The binder covers a patch on subunit IIB of a PTS sugar transporter from Actinomycetota. A strand runs through this patch, flanked by two helices and adjoining loops, and the surface mixes small hydrophobic side chains with charged ones.

Target sequence: MKIIAVCGMGIGTSVLLKMNAEKVLETLGVSAEVQAADISKAKVDGPSADIILTTPELVYQLEKMPGKIVAIDHVFDLVEIREKLSAALS

The starting binder, a nanobody (VHH): QVQLVESGGGLVQAGDSLRLSCAASGRTSSVLAYAWFRQAPGKEREFVAAITSSRGSTYYADSVRGRFTISKDNAKNTVNLRMNSLKSEDTAIYYCAASITLPLRELNRANFYDYWGQGTQVTVSS

Structure prediction before any mutation:
């Protein structure tokens, strides 16, 4: 399973989203490759991803991707990330 | 959690118009798409229309295109379905649905919607 984390605040925040997604996936017992990306790389790599974790302002640019799109309002909120990742994985 | 409550159903004559409303509450900022589905007695639920939260793009089943209009009122947090030129075939329970995920290709599939309302009955007599 491949997941792309992309935040509109730049690559540093995308890495934070990736790290928090990895923490959540560990607690869920799910094995996945999480890749942090900026929007340009997410557009190139997005077609190969099962899930794209993004932020609300980027959804429009990614909504035609074949995988699941999930918008995270607060990238450091592990409760939010867990709830939304769980929905996407079910 | 997202709660959805439909209203506006009723008995109307063929050719009439009717407006359905879906009030959304809870964590609605997480919703990426809203939809209306309908179910007639003895039939499977069928897709009617969908609207995206991002830019309000709309999608319609062929059977309702040109007659029904889906819209979203962000101030009231409601999703509306205006139904014009109603036919007896439109008789069904109408359900509001919400999804916290995409893709767009799945907007017409009931299985991709995470939250559902209780439904409202629309009956069209000839």
């Amino acid at each position: 399973m491949k997941i792309i984390a992309v935040c509109g605040m730049g690559i540093g925040t995308s890495v934070l989203l990736k790290m928090n997604a990895e923490k959540v996936l560990e607690t869920l017992g799910v094995s996945a490759e999480v890749q942090a990306a900026d929007i340009s790389k997410a557009k190139v790599d997005g077609p190969s991803a099962d899930i794209i974790l993004t932020t609300p302002e980027l959804v429009y640019q990614l909504e035609k991707m074949p995988g699941k799109i999930v918008a995270i309002d607060h990238v450091f909120d592990l409760v939010e990330i867990r709830e939304k990742l769980s929905a996407a994985l079910s | 959690q997202v709660q959805l409550v439909e209203s506006g159903g009723g008995l109307v004559q063929a050719g009439d118009s009717l407006r359905l409303s879906c009030a959304a509450s809870g964590r609605t900022s997480s919703v990426l798409a809203y939809a209306w589905f309908r179910q007639a007695p003895g039939k499977e639920r069928e897709f009617v229309a969908a609207i995206t939260s991002s830019r309000g793009s709309t999608y319609y089943a062929d059977s309702v295109r040109g007659r029904f209009t889906i819209s979203k009122d962000n101030a009231k947090n409601t999703v509306n379905l205006r139904m014009n030129s109603l036919k007896s075939e439109d008789t069904a329970i109408y359900y509001c649905a919400a999804s916290i995920t995409l893709p767009l290709r799945e907007l017409n599939r009931a299985n991709f919607y995470d939250y559902w309302g209780q439904g409202t009955q629309v009956t069209v007599s000839s």

Every structure and every verdict on binding here comes from prediction, and none has been measured. Residues are numbered sequentially along each chain, not by an antibody scheme. Each step makes one or more replacements in the incumbent, the best design up to that point, and is judged against it.

## Step 1: L102Q

Problem: What happens when L102Q puts a polar amide in the binder's CDR3?

Solution: L102Q underperforms in silico by a wide margin. L102 rests against target E63 and I69, and its backbone hydrogen-bonds to that of I69 in the strand. With glutamine, the binder cannot be placed reliably. A likely reason is that leucine shields the backbone pairing with a hydrophobic surface that an amide cannot supply.

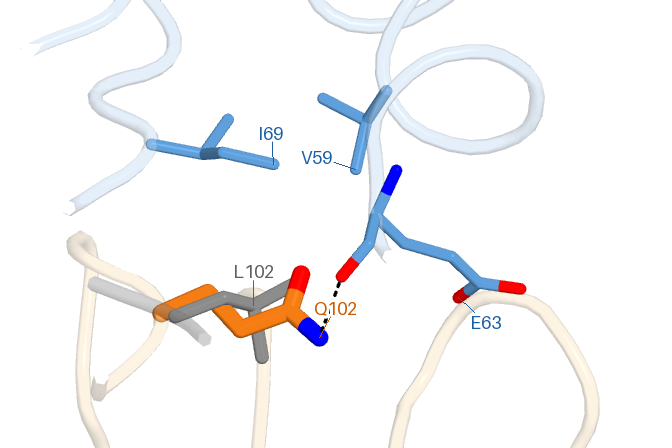
L102Q beside target V59, E63 and I69, with the old side chain in gray, the new one in orange and target residues in blue. Dashes in these pictures mark polar contacts in a single prediction; the description keeps to bonds found in a majority of the models.

## Step 2: L32F

Problem: How does L32F, an aromatic ring in CDR1, affect the design?

Solution: The variant underperforms heavily in silico. Binder L32 only grazes target V59, I69 and A71, and phenylalanine leaves the model without a dependable binding mode. Light contact need not mean spare room, and the rigid ring may be too bulky here.

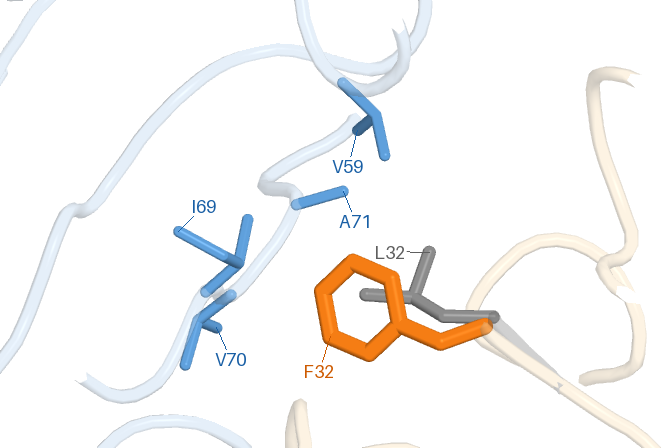
L32F, overlaid on the earlier design's pose, with target V59, I69, V70 and A71.

## Step 3: S54N

Problem: What comes of S54N, a larger polar residue in CDR2?

Solution: In silico, S54N severely underperforms the incumbent. Binder S54 lies against target Y60 and hydrogen-bonds to E63, while the variant yields no trustworthy complex. Asparagine can also form hydrogen bonds, so its extra bulk against the helix is the more plausible difficulty.

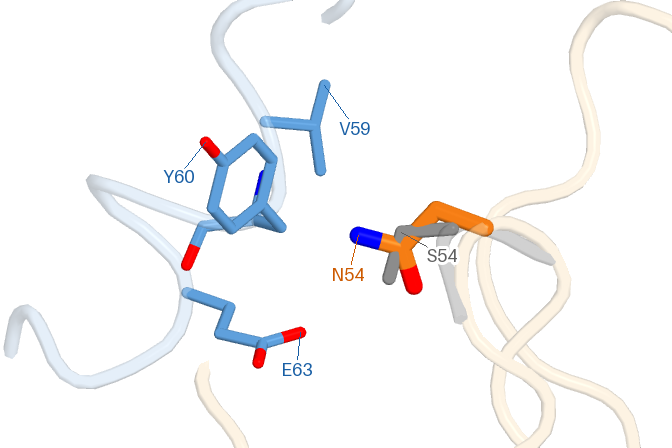
S54N near target V59, Y60 and E63.

## Step 4: R55K

Problem: Does R55K, which exchanges positive side chains in CDR2, make a difference?

Solution: R55K performs about level with the incumbent in silico and is not kept. Lysine leans on target Y60 as arginine does, suggesting that either long side chain can cover the ring. Elsewhere, binder S29 loses its hydrogen bond to target D73 at no evident cost.

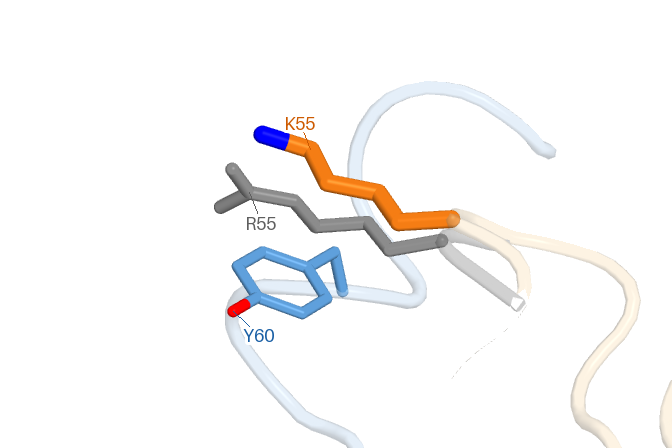
R55K with target Y60.

## Step 5: L102N

Problem: How does the shorter amide of L102N fare in CDR3?

Solution: L102N greatly underperforms in silico. No reliable pose emerges to preserve leucine's contacts with target E63 and I69 or its backbone pairing. Asparagine is close to leucine in size, which suggests that hydrophobic character matters here.

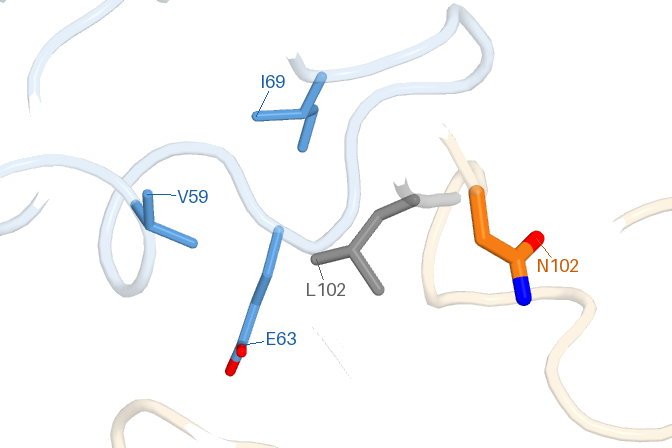
L102N with target V59, E63 and I69.

## Step 6: T101L

Problem: What does T101L, a larger and more hydrophobic residue in CDR3, do?

Solution: T101L outperforms the incumbent in silico and takes its place. Like threonine, leucine sits against target A88, a small nonpolar partner. Nearby, binder P103 gains contact with target G67, and binder L104 with target K64. The benefit may come from the whole loop settling more closely.

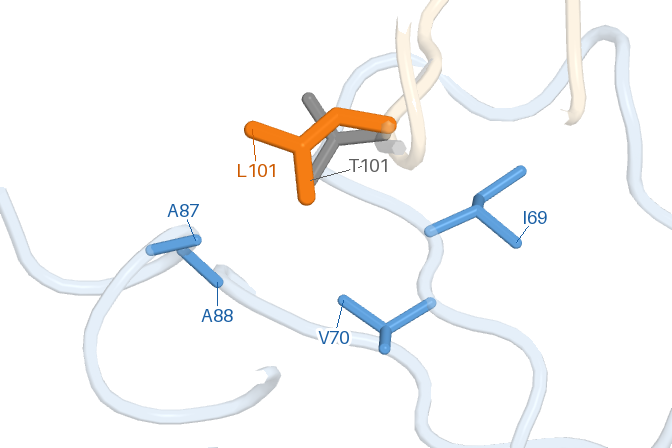
T101L among target I69, V70, A87 and A88.

## Step 7: S30D

Problem: What follows when S30D adds a negative charge to CDR1?

Solution: The design underperforms sharply in silico. Binder S30 hydrogen-bonds to target K84, so aspartate might seem to offer a salt bridge, yet the predicted binding mode becomes uncertain. Target D73 and E80 are also nearby, and their negative charges may outweigh the lysine's attraction.

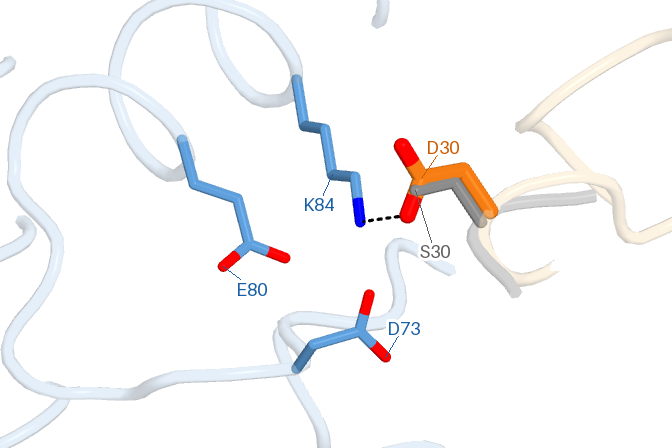
S30D with target D73, E80 and K84.

## Step 8: S29Q/L32I/R105H

Problem: How does S29Q/L32I/R105H, spanning CDR1 and CDR3, compare?

Solution: Together these replacements underperform by a long way in silico. In the incumbent, S29 hydrogen-bonds to target D73, L32 meets target V59, and R105 lies against target P66 and hydrogen-bonds to its backbone. The variant has no convincing pose. Glutamine is longer, isoleucine branches earlier and histidine has less reach, but no single change can be blamed.

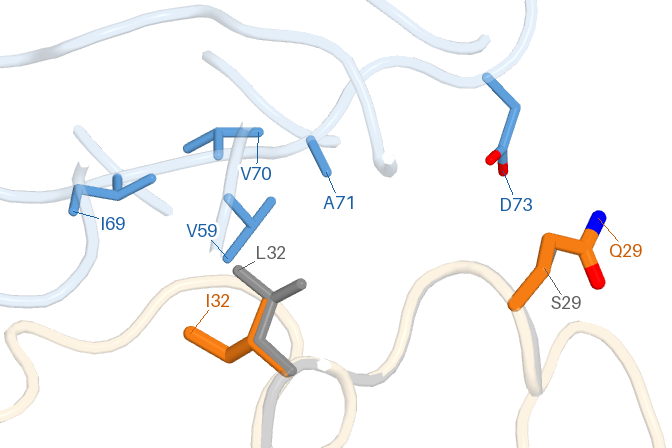
L32I and S29Q, overlaid on the earlier design's pose, with target V59, I69, V70, A71 and D73.

## Step 9: L102I

Problem: What is the effect of L102I, which swaps a CDR3 leucine for its isomer?

Solution: L102I, too, underperforms drastically in silico. The fit against target E63 and I69 gives way to an unreliable pose, although isoleucine is just as hydrophobic. Its branch next to the backbone may crowd the pairing with I69. Taken with glutamine and asparagine, this suggests that the site needs both leucine's shape and its nonpolar character.

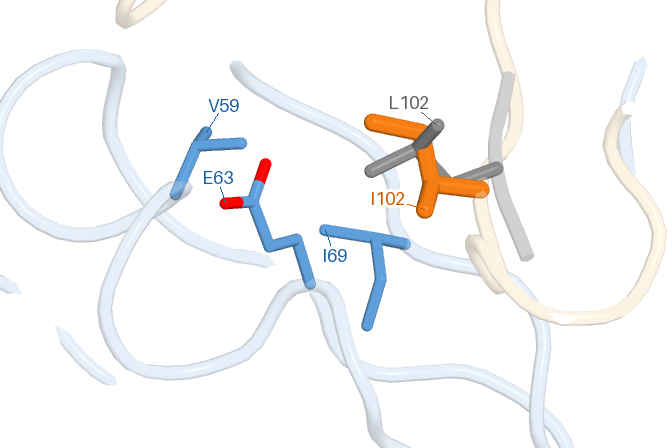
L102I beside target V59, E63 and I69.

## Step 10: E106R

Problem: How does the design respond to E106R, a charge reversal in CDR3?

Solution: E106R underperforms the incumbent by a large margin in silico. Binder E106 has no consistent contact with the target, yet with arginine the complex is no longer modelled with confidence. The contacts do not explain this result.

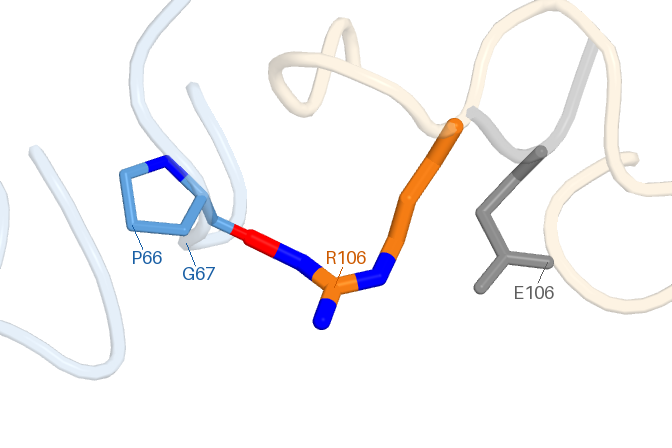
E106R with target P66 and G67.

## Step 11: L101T/P103N/A110V

Problem: What does L101T/P103N/A110V do, with all its replacements in CDR3?

Solution: The combination outperforms in silico and becomes the incumbent. The restored T101 touches target A87 as well as A88. Binder P103 lies along target P66, G67 and K68; asparagine keeps the K68 contact and hydrogen-bonds to the P66 backbone, which proline cannot do. Position 110 stays without a lasting target contact.

Elsewhere, binder L32 shifts from target V59 to A71, and binder R55 gains contact with target E63 and a hydrogen bond to the Y60 backbone. The hydrogen bonds from binder S29 to D73 and from binder R105 to P66 disappear. The new bond at 103 is a plausible contributor, but the credit belongs to the set.

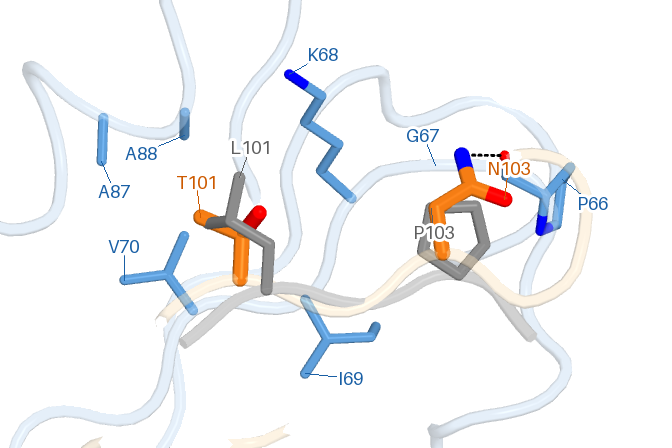
L101T and P103N with target P66, G67, K68, I69, V70, A87 and A88.

## Step 12: E106R

Problem: What does E106R do in the context of this altered CDR3?

Solution: This time it roughly ties with the incumbent in silico and is left behind. Glutamate and arginine each merely brush target K68. The contrast with step 10 suggests that a replacement's effect can depend on the surrounding loop, though the contacts do not show how.

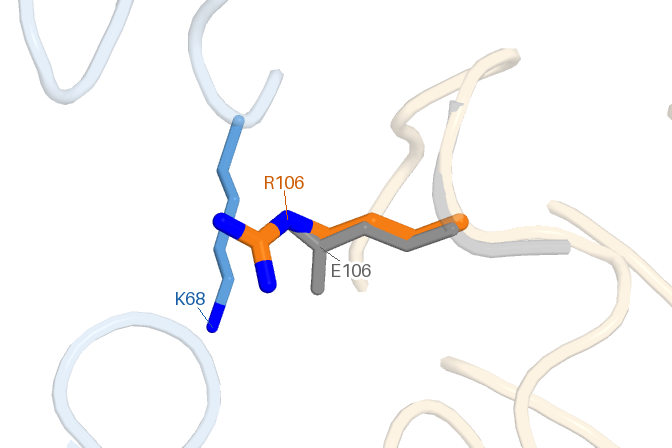
E106R beside target K68.

## Step 13: S54A

Problem: What happens when S54A removes a hydroxyl from CDR2?

Solution: S54A outperforms the incumbent in silico and is carried forward. Serine's hydrogen bond to target E63 goes, and alanine nestles against target V59 and Y60. Binder T52 now touches E63 and hydrogen-bonds to it, while binder R55 trades a salt bridge with E63 for a backbone hydrogen bond. Given the asparagine result, position 54 appears to suit a small side chain, with neighbours able to satisfy the glutamate.

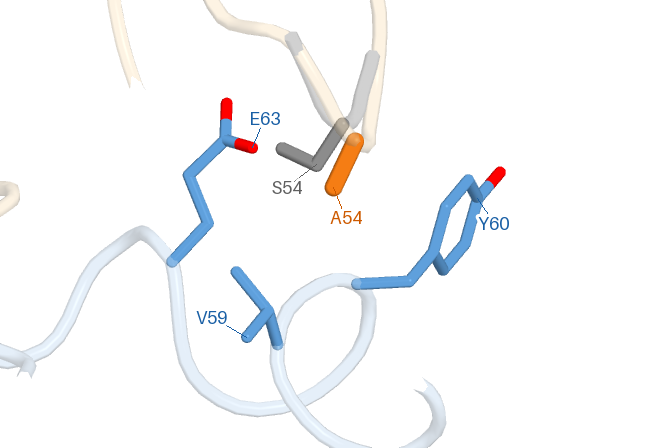
S54A with target V59, Y60 and E63.

## Step 14: R27K

Problem: How does R27K, another positive residue for CDR1, compare?

Solution: In silico the two designs perform about equally, so R27 stays. Arginine forms a salt bridge with target E83, whereas the shorter lysine only skims it. This bridge therefore seems to contribute little to predicted binding.

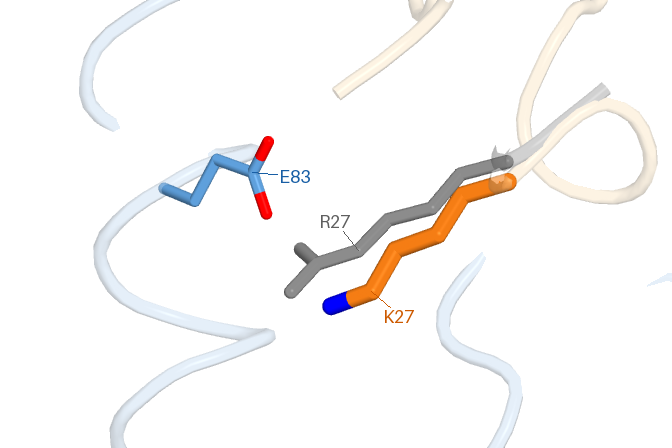
R27K near target E83.

## Step 15: N111S

Problem: Does N111S, a smaller polar residue in CDR3, change anything?

Solution: N111S is on a par with the incumbent in silico and is not adopted. Neither side chain makes persistent contact with the target, which fits the lack of effect.

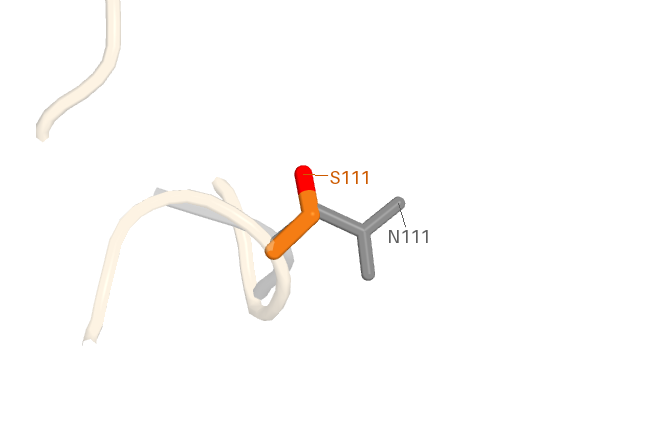
N111S, with no target residue close enough to be drawn.

## Step 16: N103H

Problem: What results from N103H, which puts a polar ring in CDR3?

Solution: N103H outperforms the incumbent in silico and replaces it. Histidine keeps asparagine's hydrogen bond to the target P66 backbone and adds contact with G67 and K68. It plausibly combines a hydrogen-bond donor with the sort of ring surface that proline offers.

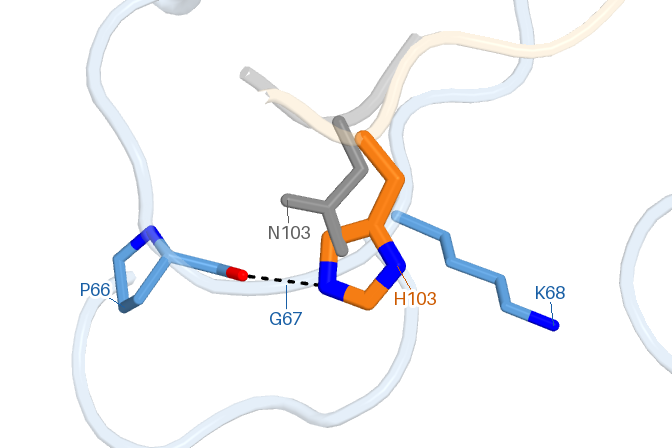
N103H with target P66, G67 and K68.

## The resulting design

The best design overall: QVQLVESGGGLVQAGDSLRLSCAASGRTSSVLAYAWFRQAPGKEREFVAAITSARGSTYYADSVRGRFTISKDNAKNTVNLRMNSLKSEDTAIYYCAASITLHLRELNRVNFYDYWGQGTQVTVSS

It differs from the start by S54A/P103H/A110V, with position 101 back at threonine. It far outperforms the starting nanobody in silico, and its interface is predicted with confidence.

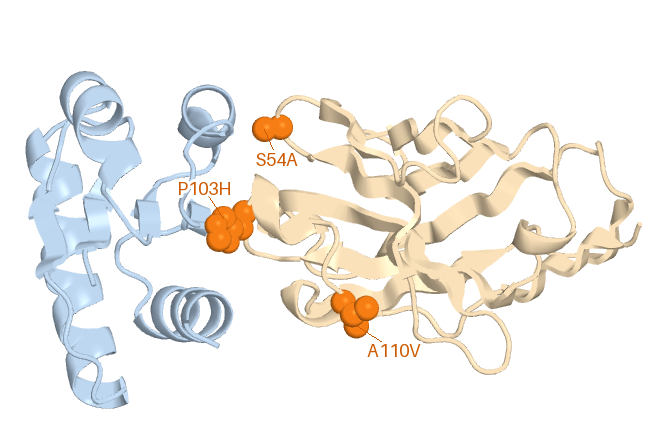
The whole final complex, with the target in pale blue, the binder in pale orange and side chains that differ from the start as orange spheres.

## What this target wants

The predictions favor a CDR3 anchored by leucine at binder position 102, against target E63 and I69 and paired with the I69 backbone. At 103 they favor histidine, which hydrogen-bonds to the target P66 backbone while covering G67 and K68. Binder I100 and T101 cover target A87 and A88, with leucine also suiting 101 in the earlier loop. Binder L104 meets target E63 and K64, and R105 reaches the P66 backbone.

In CDR2, the models prefer a small alanine at 54 against target V59 and Y60, with binder T52, S57 and the R55 backbone hydrogen-bonding to E63. Either arginine or lysine at 55 can cover Y60, although R55 ends up near the like charge of target K64. In CDR1, they favor keeping neutral S30 at target K84 and leucine at 32 beside target A71. Positions 27 and 111 tolerate the conservative replacements tried.

The predictions argue against amides or isoleucine at 102, phenylalanine at 32, asparagine at 54, aspartate at 30 and the combination S29Q/L32I/R105H. Arginine at 106 brings no predicted gain and, depending on the loop around it, can be very costly.